Side-chain replacements in a minibinder against ribosomal protein uL18

The target was the bacterial large ribosomal subunit protein uL18, represented by this sequence: MKKQEEKRLRLVVFRSNKYISAQIVDDEKQLTLVGVSEKDLAKNKEKATKSARAALVGEILAAKALKKGLKKIRFDRRGYRYHGRIKALAEAARKGGLDF

The starting design was a minibinder of 89 residues: SNREIRRIIIFARNTLRRARRQGDRDARRLYRNGLRILMRELRKDPEFEELVDLIYDILDEEPEHAEGPEEMEEYEEEIAEDEAEAAQQ

Structure prediction before any mutation:
Amino acid sequence: MKKQEEKRLRLVVFRSNKYISAQIVDDEKQLTLVGVSEKDLAKNKEKATKSARAALVGEILAAKALKKGLKKIRFDRRGYRYHGRIKALAEAARKGGLDF
Amino acid sequence: SNREIRRIIIFARNTLRRARRQGDRDARRLYRNGLRILMRELRKDPEFEELVDLIYDILDEEPEHAEGPEEMEEYEEEIAEDEAEAAQQ
Repeated sequence: MKKQEEKRLRLVVFRSNKYISAQIVDDEKQLTLVGVSEKDLAKNKEKATKSARAALVGEILAAKALKKGLKKIRFDRRGYRYHGRIKALAEAARKGGLDF
Repeated sequence: SNREIRRIIIFARNTLRRARRQGDRDARRLYRNGLRILMRELRKDPEFEELVDLIYDILDEEPEHAEGPEEMEEYEEEIAEDEAEAAQQ
């Protein structure tokens, strides 16, 4: 009888010079469970700061994840810069209730 | 889970109230858009109808004319388009 493997869900951040987005993925199933793109939150005329937009991405991601019962994740920095928009997104997601 | 999502919505409400006091039209527009997107997701499940109602109350609490002329022009265009469609019935 095979034990159910512990879920290892990963919060992956995608950043460009202009936009940030994030997904929670299940690497074992190669499946994206939830995602939020800054383009969905900010229209063409949106001029809020990049940090404010990143923070909101994190907040909405957390809400979507919690709706699906996803709470424990691993934040994937990929060894690069944990600062600025990436940090703003992560801190907002943690404040929103994601556990990492 | 419902309690945790409610907390996120309340944080957004507090952010909207702060942005209104500071005259930060961009943050207000950003967070209003975020709440609309979250409400759309929550409406897919009747289980979260209370949270949908909460978001509606929050969005009604924030006056639109405080968003400034550029946002008002965009809003007015949307209303005119809707009215033109209705008038063609």

All structures and changes in binding described here came from computation, and none was tested by experiment.

The first candidate carried G34L in helix 2 of the binder. The starting design could not be placed reliably on the target, so G34 had no assignable contacts. The candidate ranked lower than the start, which remained the parent. Its placement was just as uncertain, leaving no contacts to explain the result.

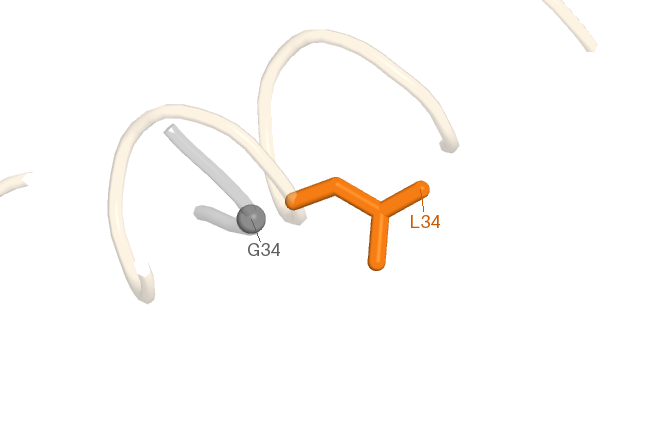
G34L, with the old binder laid onto the new pose, the old side chain in gray and the new in orange; target residues, blue in close-ups, are too distant to appear here. Only one of the repeated predictions is pictured each time, with dashes for its possible hydrogen bonds; the discussion ignores those that don't recur across predictions.

Y31H exchanged a tyrosine in the same helix, likewise without defined partners, for histidine. It too ranked lower than the parent. The complex still had no dependable arrangement, and the cost of the smaller ring could not be traced to an interaction.

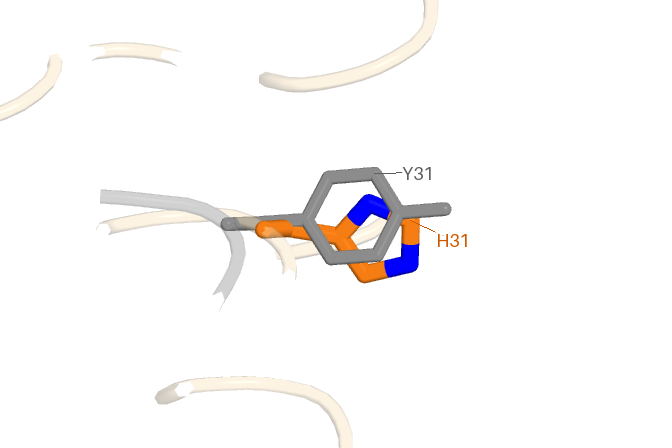
Y31H, with the old binder laid onto the new pose and no target residue near enough to draw.

In helix 1, F11S replaced a phenylalanine whose contacts were also unknown. This candidate ranked far higher and became the parent. The binder now adopted a well-defined position, although S11 itself made no consistent contact with the target. The gain therefore probably came from removing the bulky ring, which may have kept the neighbouring surfaces from meeting.

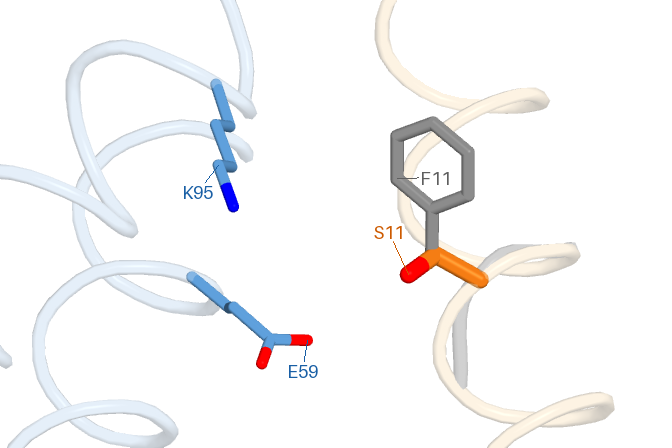
F11S, shown with target residues E59 and K95.

On this new parent, E78I altered a helix 4 glutamate that had no lasting contact with the target. The ranking fell sharply. The isoleucine found no partner either, so the contacts did not account for the loss. An effect on the binder's own fold was possible, since a charged, helix-friendly residue had given way to a branched hydrophobic one.

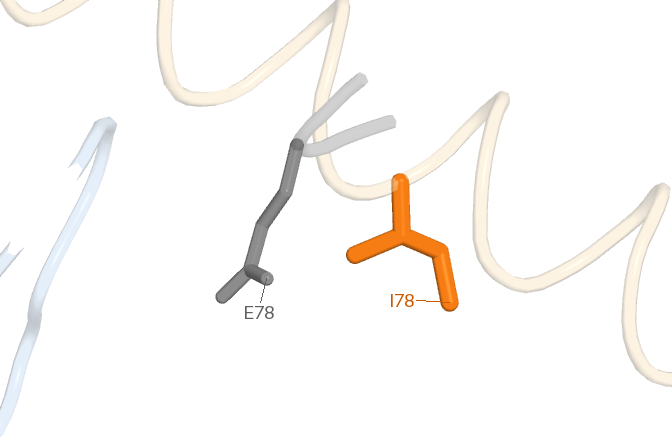
E78I, with the old binder laid onto the new pose and no target residue within drawing range.

Y31F removed the hydroxyl from binder Y31, which in the parent lay against target L56 and E59 and formed a hydrogen bond to E59. The candidate ranked far lower and could not be positioned with confidence. Because phenylalanine keeps the ring, the result pointed to the hydrogen bond as an important anchor. Histidine, tried before F11S, can also donate such a bond but lacks the reach of tyrosine.

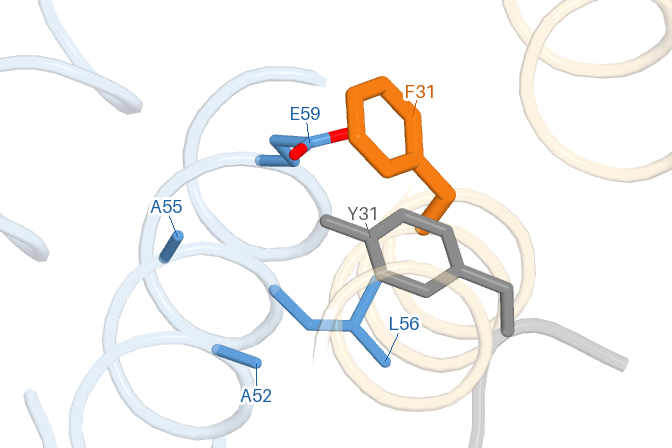
Y31F laid onto the parent's pose, with target A52, A55, L56 and E59.

L42E put a glutamate in helix 2 where leucine had rested against target K67. It ranked much lower than the parent, and the binding mode became uncertain. An acid beside a lysine might have formed a salt bridge, but lysine also has a long hydrocarbon stem, and the leucine probably supplied nonpolar packing that glutamate could not.

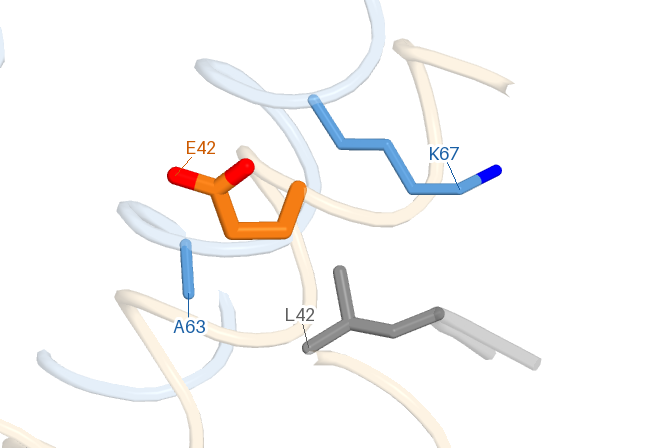
L42E laid onto the parent's pose, with target A63 and K67.

I37V shortened a helix 2 side chain that touched target D40 and L41. The candidate ranked higher, and the replacement was carried forward with F11S. Valine kept the contact with L41 but no longer reached D40. Trimming one carbon may have preserved the useful hydrophobic pairing while easing crowding beside the charged aspartate.

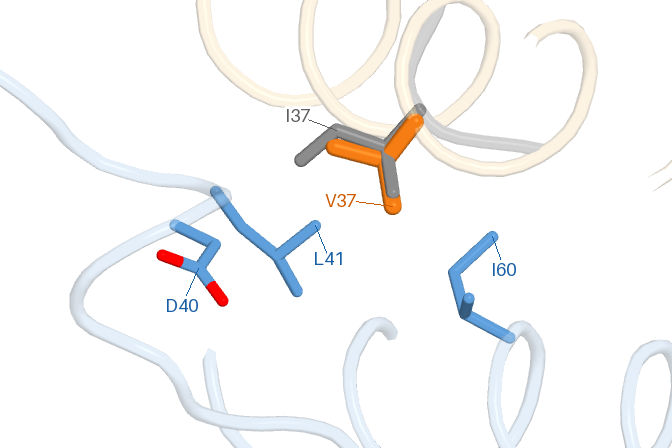
I37V among target residues D40, L41 and I60.

The next candidate, F48G, removed the side chain of a binder loop residue that leaned on target K67. It ranked lower than the parent. Glycine made no stable contact, and although binder D45 gained a salt bridge to K67, this apparently did not make up for the missing ring. Glycine may also have loosened the loop.

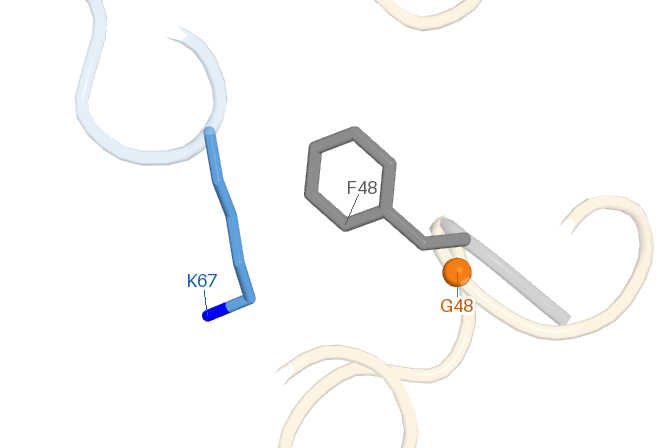
F48G beside target K67.

N33Y replaced a helix 2 asparagine that was hydrogen-bonded to the backbone of target L41. A far lower ranking followed, with no reliable placement of the binder. A bond to the main chain demands a close, well-aligned approach, which the short amide probably allowed and the long, rigid tyrosine did not.

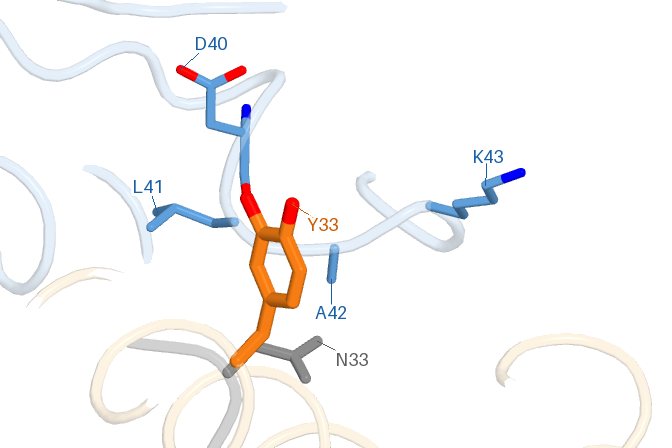
N33Y with target D40, L41, A42 and K43.

F48D offered target K67 an aspartate in place of the loop phenylalanine that lay against it. This candidate ranked far below the parent, and its position on the target was unresolved. Together with F48G and L42E, it suggested that nonpolar cover around this lysine was worth more than an additional negative charge.

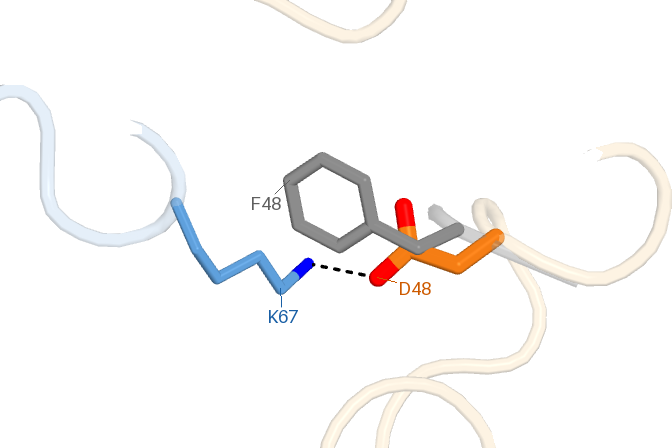
F48D beside target K67.

Near the start of helix 1, E4I replaced a glutamate that touched target L66 and formed a salt bridge with target K71. The candidate ranked much lower, and no trustworthy complex emerged. Isoleucine could in principle have suited L66, but it could not pair with K71, and the missing charge was the likely cause.

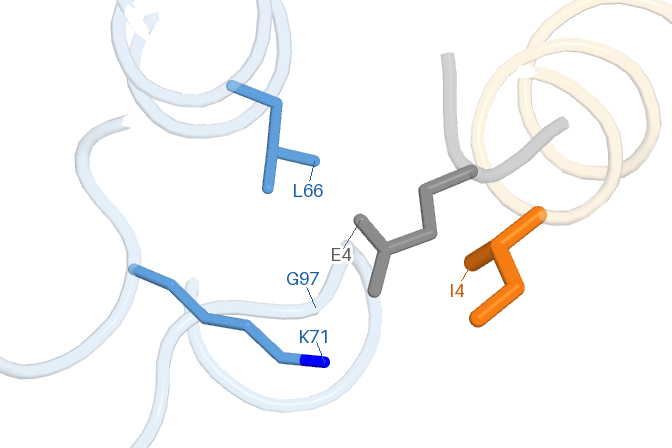
E4I laid onto the parent's pose, with target L66, K71 and G97.

D26Y introduced a ring early in helix 2, where aspartate met the target loop residues K47 and A48. It ranked lower than the parent. Tyrosine touched the same residues, so the contacts alone gave no explanation. The aspartate's charge may have been useful near K47, or in stabilising the beginning of its own helix.

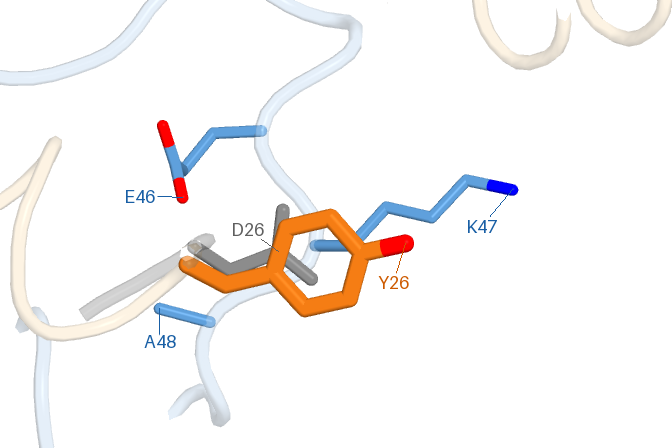
D26Y with target E46, K47 and A48.

V37N exchanged the binder valine that contacted target L41 for a polar residue of similar size. The ranking dropped steeply, and the binder lost its defined position. Isoleucine and valine had both supported a complex, so the site appeared to need a nonpolar partner for L41, which offers an amide no side-chain hydrogen bond.

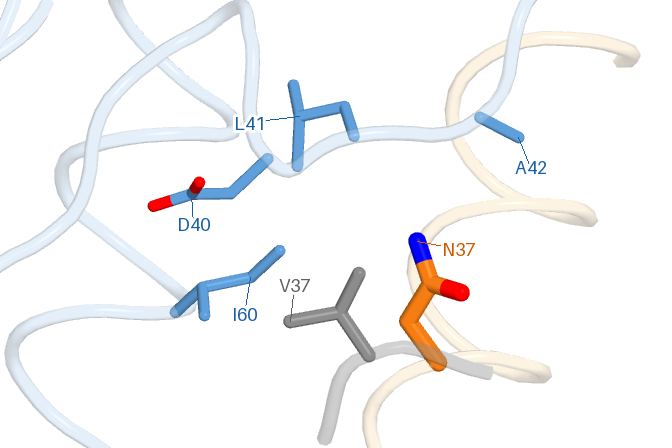
V37N with target D40, L41, A42 and I60.

R29E reversed the charge of a helix 2 arginine that only grazed target K45 and E46. The candidate ranked about level with the parent and was not carried forward. The glutamate brushed E46, while binder L30 gained a contact with target A42 and a backbone hydrogen bond to E46. Position 29 was probably too peripheral for its charge to matter much, though small gains and losses might also have cancelled.

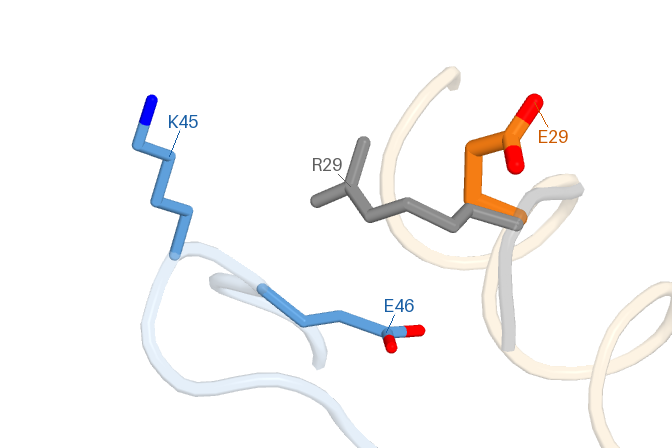
R29E near target K45 and E46.

E4L placed leucine at the binder glutamate that met target L66 and paired with target K71. Like E4I, it ranked far lower and left the placement in doubt. Leucine is more comfortable in a helix than isoleucine, so their shared result argued for the lost salt bridge, more than side-chain shape, as the cause.

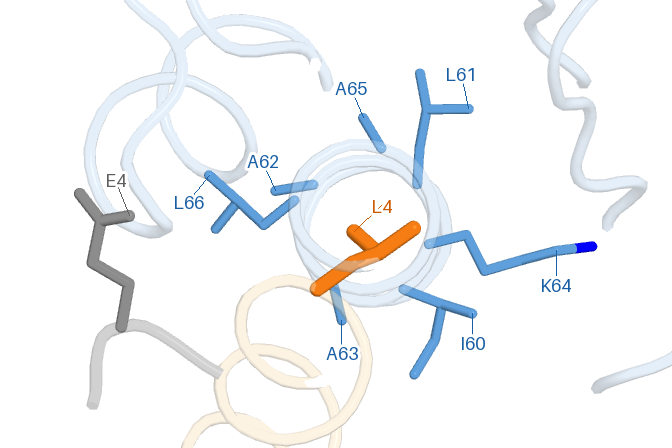
E4L laid onto the parent's pose, with target residues I60 through L66.

I8M changed a helix 1 isoleucine that sat among target E59, A62, A63 and G96. It ranked far below the parent, with no settled binding mode. Alanine and glycine let a partner come close to the target's backbone, and the compact, branched isoleucine probably fitted this surface better than the longer, more flexible methionine.

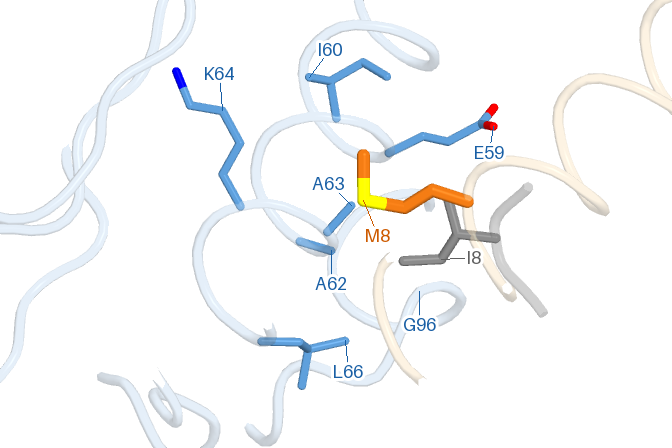
I8M laid onto the parent's pose, with target residues including E59, A62, A63 and G96.

L30F enlarged the helix 2 leucine that nestled against target A48, A52, R53 and L56. The candidate ranked much lower, and its contacts could not be assigned reliably. Since the side chain remained hydrophobic, the likely difficulty was fitting a broad, flat ring into a space suited to leucine.

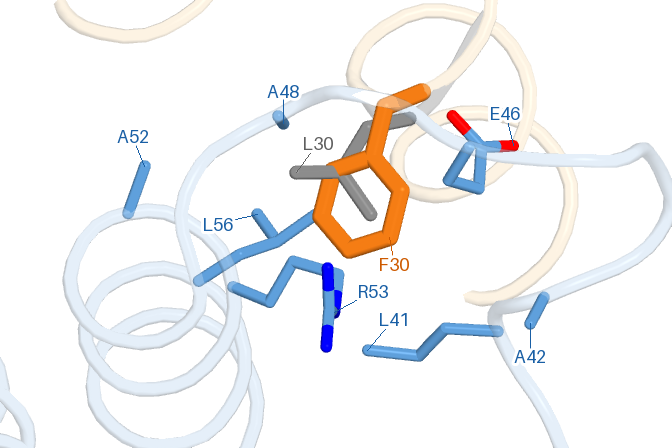
L30F with surrounding target residues, including A48, A52, R53 and L56.

L30W put tryptophan in place of the same leucine, facing target A48, A52, R53 and L56. Again the ranking was far lower and the complex poorly defined. The two aromatic replacements together suggested a site with little spare room, where extra bulk held the helix away from the target.

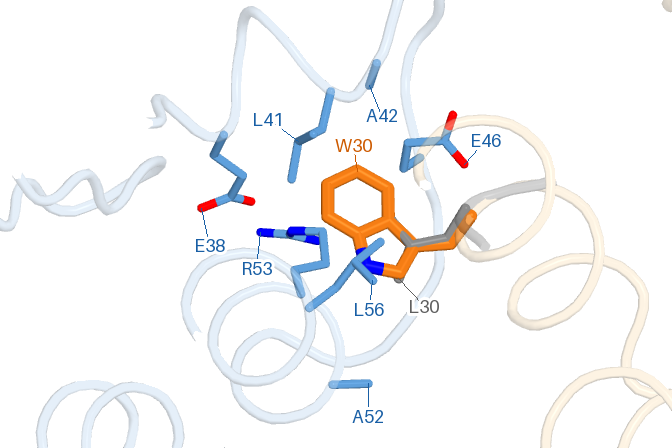
L30W with surrounding target residues, including L41, A52, R53 and L56.

A27L lengthened a helix 2 alanine that had no persistent contact with the target. This candidate ranked far higher than the parent and was retained. The leucine made only glancing contact with target A48 and A52, too little to explain so large a gain by itself. Lying a helical turn from binder L30, it may have extended that hydrophobic patch or steadied the binder's own helices.

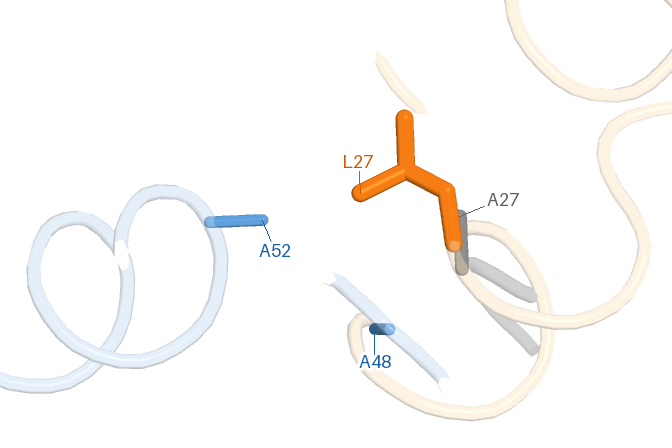
A27L with target A48 and A52.

The best design overall was F11S/A27L/I37V, which ranked far higher than the start and had a confidently predicted interface. Its sequence was: SNREIRRIIISARNTLRRARRQGDRDLRRLYRNGLRVLMRELRKDPEFEELVDLIYDILDEEPEHAEGPEEMEEYEEEIAEDEAEAAQQ

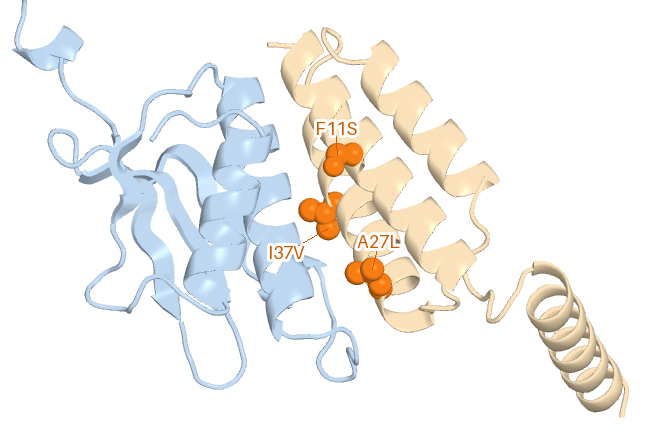
The whole final complex, with the target in pale blue, the binder in pale orange and the side chains of F11S/A27L/I37V as orange spheres.

Taken together, the predictions favored a binder that presented closely fitted nonpolar side chains from helices 1 and 2. Binder I8 lay against target E59, A62, A63 and G96, and binder L30 against target E46, A48, A52, R53 and L56. Both were preferred to the longer or bulkier alternatives tried. Valine was the best of the residues examined at position 37, opposite target L41, while binder L42 and F48 supplied nonpolar cover for target K67. Binder I5 met target L66 and K67, binder L38 met target I60 and A63, and binder E41 touched target K64 and formed a salt bridge with K67, although these positions were never varied.

Around this packing, the predictions favored specific polar partners: glutamate at position 4 for target K71, tyrosine at 31 for target E59, and asparagine at 33 for the backbone of target L41. They also preferred aspartate to tyrosine at 26, a small serine at 11 and leucine at 27, while tolerating either charge at 29. The changes to avoid, in terms of predicted binding, were aromatic bulk at 11, 30 or 33, loss of the polar groups at 4 and 31, and loss of nonpolar side chains at 37, 42 or 48, even where a nearby target lysine made an acid look attractive.